Editing a minibinder against a clostridial thioredoxin

The target was thioredoxin from Clostridia: MTPVTITKENFAELVERAEKPVLVDFWAPWCVYCRRIGPAVDQIAQQYDGQLVVGKVNIDEQPELEERFQVDTIPTLLLFRNGQAGEPLIAPGSKAQIVDWAGL

The starting binder was: QSKKERRRERLEELYDIVLEILEENGNQTEEEVEEVADIVNEKFHEIRELLGKDYIKYGRKLYELKSIEEILELIEELINQ

Predicted starting complex, target first:
């Protein structure tokens, strides 16, 4: 399963009303570190299919979501359970770091 | 050393690196400008805590620039804040 694209228009359905945990990757095309960690995020989406949903928010296209979640740096990962985000993971360096943080 | 002083020092170091690259390059291809932008963006990421909201603002702007001279001007703008 590839990560889903999350926008302000679909956020309520895809994240707030999701029955499974949703891992959200806030990124931008110009962000070198976002591009470096992207494959790890993609692998998690595939490996944990059925246990969680992985989505991506392009902050250049989604200023309202950037502001709502106070994303001051990227990449920033948030894990939503029952529509509520836990502590952010800022600029992870590896798949293992993301897996550990997410409790997977 | 204050956060403002550390930010300026790190940005001045970056400016000097990019200036040296500019002085060594006789021909600026699109690829060379993008490579310099990547160097700058990596440094912005390293000091993102010092940059705060400027990290995203100037990271976005960086990739709109067409020359190393413009990249230097952007860094100088950050230094003078």
């Amino acid at each position: 399963m590839t990560p889903v694209t999350i926008t302000k228009e679909n956020f309520a359905e895809l994240v707030e009303r999701a029955e499974k945990p949703v891992l959200v990757d806030f990124w931008a095309p110009w962000c070198v570190y976002c591009r470096r960690i992207g494959p790890a995020v993609d692998q998690i989406a595939q490996q944990y299919d059925g246990q969680l949903v992985v989505g991506k928010v392009n902050i250049d296209e989604q200023p309202e979501l950037e502001e709502r979640f106070q994303v001051d740096t990227i990449p920033t990962l948030l894990l939503f359970r029952n529509g509520q985000a836990g502590e952010p993971l800022i600029a992870p360096g590896s798949k293992a770091q993301i897996v550990d943080w997410a409790g997977l | 050393q204050s956060k403002k002083e550390r930010r300026r020092e790190r940005l001045e170091e970056l400016y000097d690196i990019v200036l040296e690259i500019l002085e060594e390059n006789g021909n600026q291809t699109e690829e060379e400008v993008e490579e310099v932008a990547d160097i700058v963006n990596e440094k912005f990421h390293e000091i993102r805590e010092l940059l705060g909201k400027d990290y995203i603002k100037y990271g976005r702007k960086l990739y709109e620039l067409k020359s190393i001279e413009e990249i230097l001007e952007l860094i100088e703008e950050l230094i003078n804040q």

All structures and effects on binding described here were computed, so they are plausible estimates rather than measurements.

With N41D in place, predicted binding was stronger than for the starting design. In the binder's second helix, N41 had hydrogen-bonded to the backbone of target W30. The aspartate instead bonded to the backbone of target V32 and rested against both residues, while binder H45 gained a hydrogen bond to the backbone of target I74. This closer fit may have explained the gain. The candidate became the incumbent, the design on which further edits were made.

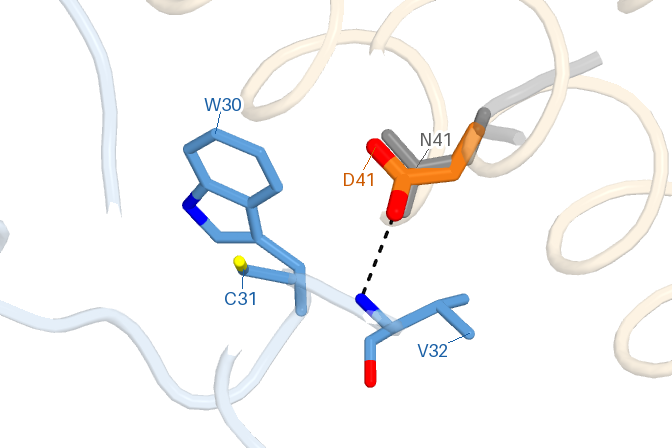
N41D, with the old side chain in gray, the new one in orange, and target W30, C31 and V32 in blue. Each close-up shows one of several predicted models, with close polar atoms joined by dashes; the description keeps to bonds found in a majority of the models.

Applied to this binder, G59V/Y63D was predicted to be detrimental. In the third helix, valine leaned on target W30, which glycine had only grazed, and D63 still met that tryptophan. However, binder D38 lost its contacts with target V32 and R35, and binder D41 lost its bond to the target backbone. The pair may have unsettled the second helix's fit, though neither edit could be blamed alone. Both were dropped.

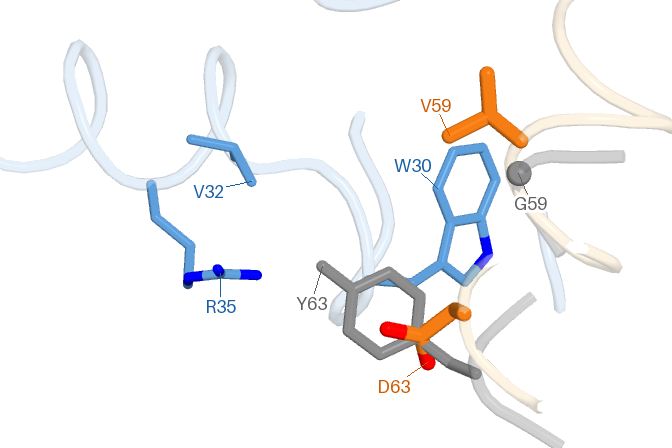
G59V/Y63D beside target W30, V32 and R35.

Y15F/H45N favored binding in the prediction. Position 15, in the first helix, had no lasting contact with the target before or after. In the second helix, N45 stayed against target Y33 but lacked the histidine's bond to the target I74 backbone. Binder K53 gained packing against target D72, while other contacts disappeared, including the salt bridge from binder R60 to target E66. The contacts did not explain the gain or show which edit caused it. Both were carried forward.

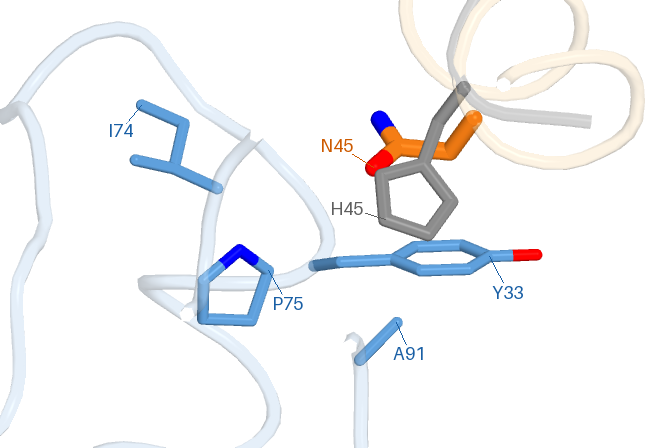
H45N among target Y33, I74, P75 and A91.

Introducing Y63S gave much tighter predicted binding. The tyrosine had lain against target W30 and hydrogen-bonded to its backbone, whereas serine kept only the packing. Elsewhere, binder I56 reached target V71, and binder R60 recovered its salt bridge with target E66. A small, uncharged side chain may have let the third helix settle more favorably, outweighing the lost bond. S63 joined the incumbent.

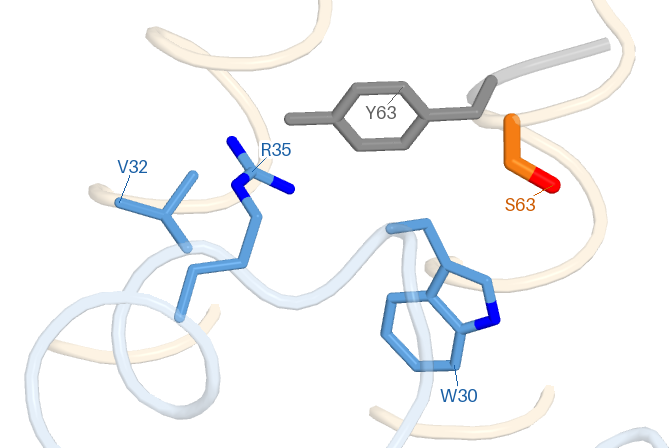
Y63S with target W30, V32 and R35.

D38T/E42Y was modelled as a far worse binder. These second-helix carboxylates had formed salt bridges, D38 with target R35 and E42 with target R36. Threonine only brushed target V32, and although tyrosine lay against target V32 and R36, neither replacement offered a negative charge. Losing the charge pairing was a likely cause, and the incumbent stayed.

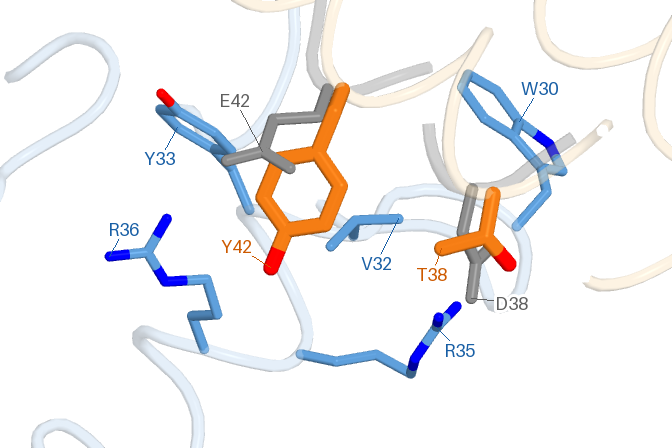
D38T/E42Y near target V32, Y33, R35 and R36.

With R48H in place, computed binding was weaker than for the incumbent. From the second helix, arginine had contacted target T73 and I90 and hydrogen-bonded to target T73 and the I74 backbone. Histidine preserved the packing without the bonds, presumably because it lacked arginine's reach and arrangement of donors. Binder I56 also lost touch with target I74. The edit was discarded.

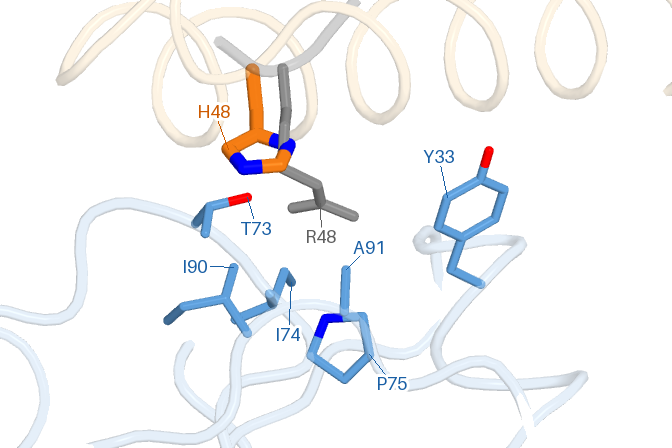
R48H alongside target T73, I74, I90 and A91.

D16E was predicted to be neutral for binding. Neither residue at this first-helix position made persistent contact with the target, so lengthening the side chain while keeping its charge probably had little to act on. The incumbent kept D16.

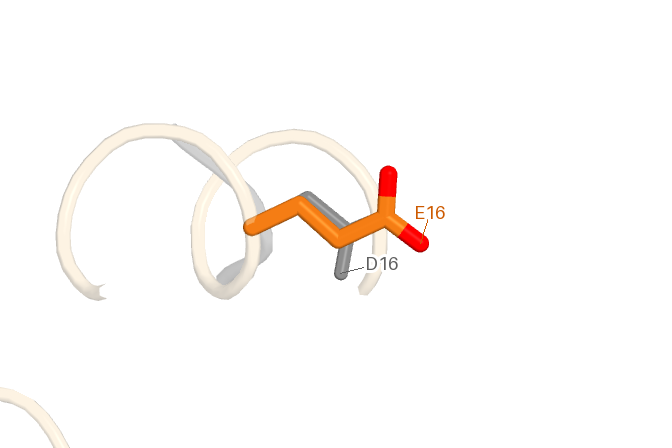
D16E, with no target residue near enough to be drawn.

Applied to the incumbent, D38M strongly disfavored predicted binding. Aspartate had nestled against target V32 and paired with target R35, while methionine scarcely reached either. Here position 38 changed alone, showing that replacing it was costly even with binder E42 intact. A short acidic side chain seemed to suit this spot beside an arginine, and D38 stayed.

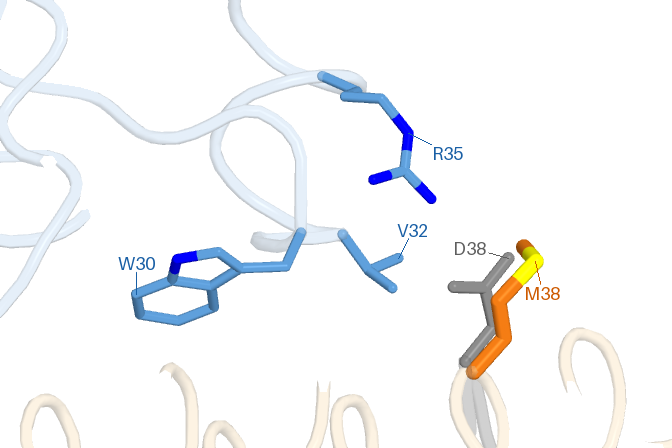
D38M next to target W30, V32 and R35.

Introducing R48Y led to looser modelled binding. Like histidine, tyrosine kept the contacts with target T73 and I90 but gave up arginine's hydrogen bonds, and binder I56 again parted from target I74. New packing between binder E42 and target Y33 apparently did not compensate. Both rings seemed poor substitutes for a long, flexible, positively charged donor, and R48 was retained.

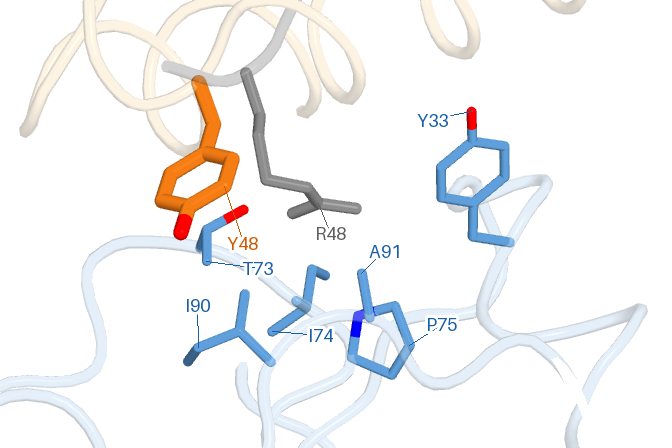
R48Y among target Y33, T73, I74 and I90.

I56W was modelled as a much poorer binder. In the third helix, isoleucine had fitted against a patch of target loop residues made up of I59, V71, D72, T73 and I74. With tryptophan there, the binder could not be placed reliably on the target, so no new contacts could be described. The broad, rigid double ring probably could not fit the space that isoleucine had filled. The incumbent was unchanged.

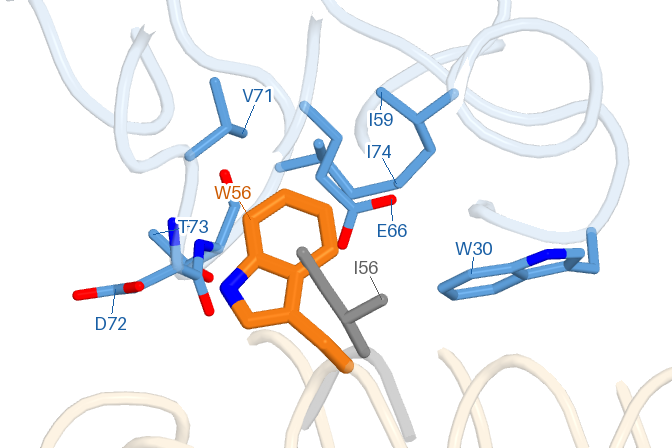
I56W, laid onto the earlier design's pose, with target I59, V71, D72, T73 and I74.

With D41N restoring the starting residue, computed binding was about the same as for the incumbent. Asparagine now made the same contacts as aspartate, touching target W30 and V32 and bonding to the V32 backbone. Binder Y55 gained a bond to the target I74 backbone, and binder I56 met target W30, without a clear benefit. The earlier advantage of aspartate thus seemed to depend on the surrounding residues rather than on charge alone. The incumbent kept D41.

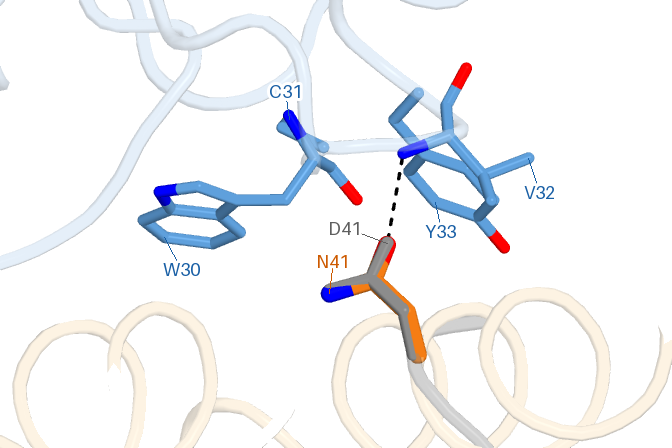
D41N beside target W30, C31, V32 and Y33.

N45K was predicted to be highly detrimental to binding. In the incumbent, this second-helix asparagine rested against target Y33 and by now also hydrogen-bonded to the target I74 backbone. The lysine candidate yielded no dependable arrangement of the complex. A long, charged side chain may have been hard to accommodate where a compact amide had approached the target backbone. N45 stayed.

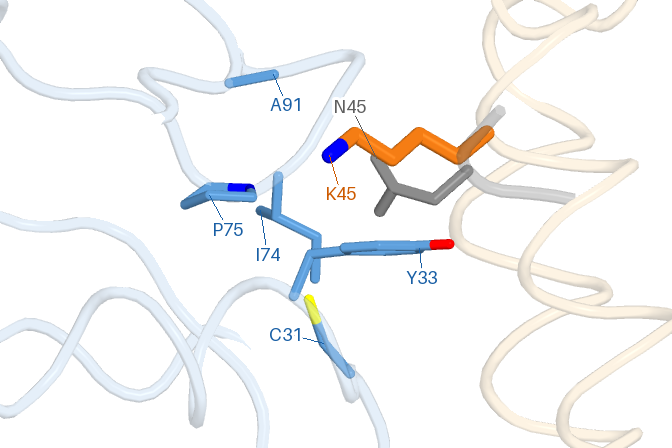
N45K near target C31, Y33, I74, P75 and A91.

Applied to the incumbent, I56F heavily disfavored binding in the prediction. Whereas isoleucine had sat against target I59 and the loop from V71 to I74, phenylalanine left the binder's placement uncertain, just as tryptophan had. Since phenylalanine is also hydrophobic, that property alone was evidently not enough, and the patch seemed to select for size and shape. The edit was dropped.

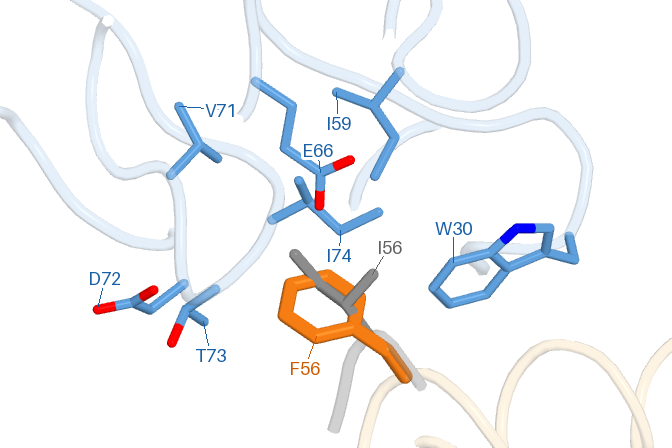
I56F among target I59, V71, D72, T73 and I74.

Introducing I56S gave much looser modelled binding. Serine hydrogen-bonded to the backbone of target D72 but made none of isoleucine's packing contacts, and binder R48 lost its bond to target T73. The small polar side chain probably left the patch underfilled. Together with the two aromatic candidates, this suggested that position 56 needed a nonpolar side chain of intermediate size. I56 was retained.

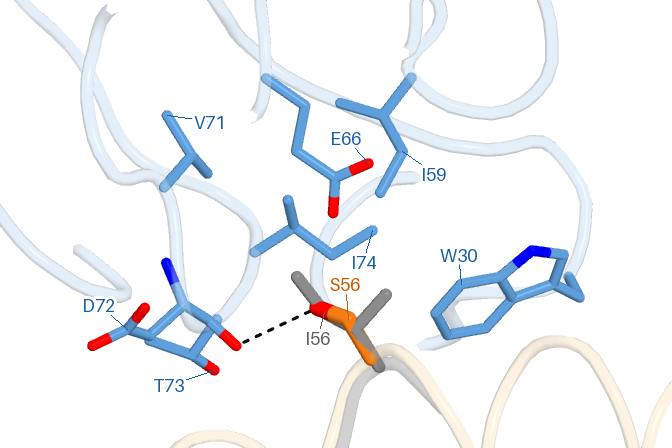
I56S alongside target I59, V71, D72, T73 and I74.

N45F/G59W was computed to be a far worse binder. It replaced the asparagine that met target Y33 and the I74 backbone, along with the third-helix glycine that just skimmed target W30. No trustworthy placement emerged for this candidate. Either ring might have crowded the interface, in keeping with the earlier candidates carrying K45 or V59, but their effects could not be separated. Neither edit was kept.

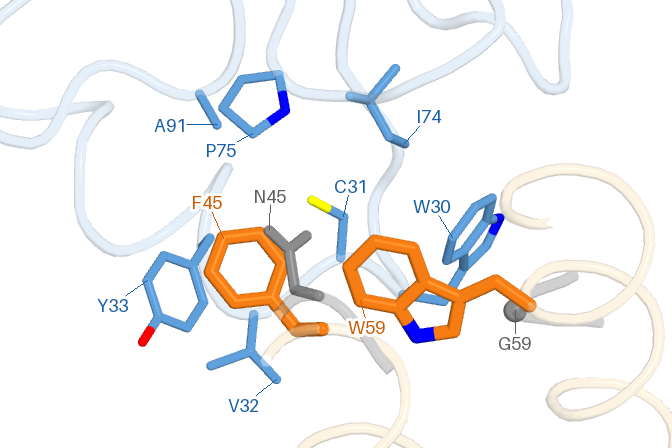
N45F/G59W with target W30, Y33, I74 and P75.

With E46D in place, predicted binding was stronger than for the incumbent. The second-helix glutamate had hardly reached target Y33, whereas aspartate hydrogen-bonded to it. Binder E42 also gained packing against target V32 and Y33, although binder R48 lost its bond to target T73. Because the charge was unchanged, the shorter side chain probably helped by positioning its carboxylate better for the tyrosine. This candidate became the incumbent.

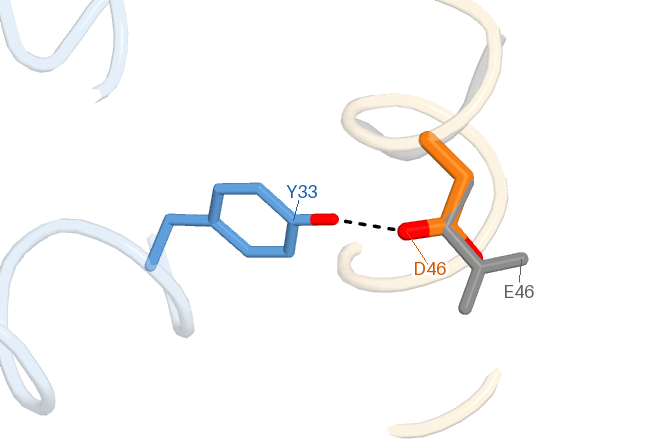
E46D next to target Y33.

The best design overall therefore carried Y15F/N41D/H45N/E46D/Y63S. It was predicted to bind far better than the starting design, and its interface was modelled with confidence.

Its sequence was: QSKKERRRERLEELFDIVLEILEENGNQTEEEVEEVADIVDEKFNDIRELLGKDYIKYGRKLSELKSIEEILELIEELINQ

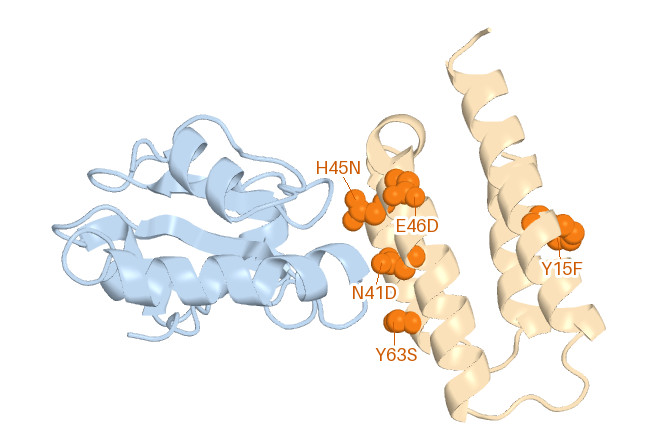
The whole final complex, with the target in pale blue, the binder in pale orange, and the side chains that differ from the start as orange spheres.

The predictions favored a binder that met this target with its second and third helices. Along the second helix, they favored acidic side chains opposite the target's arginines, with D38 pairing with target R35 and E42 with target R36, though only position 38 was tested alone. Compact polar residues suited the neighboring positions: aspartate or, in the later setting, asparagine at 41 for the target V32 backbone, asparagine at 45 between target Y33 and I74, and aspartate at 46 for target Y33. Arginine was preferred to either ring at 48, although in the final model it only rested against target A91, so its earlier hydrogen bonds may not have been the whole reason.

On the third helix, the predictions favored the medium-sized, branched I56 against target I59 and the V71 to I74 loop, and a small serine at 63 beside target W30. Binder K53, Y55 and R60 completed this face, with R60 pairing with target D60 and E66, but alternatives there were never tried. The changes to avoid were removing the acid at 38, putting lysine at 45, and swapping I56 for an aromatic or a small polar residue. Larger residues at 59 and phenylalanine at 45 also appeared only in weaker predicted binders, though always alongside another edit.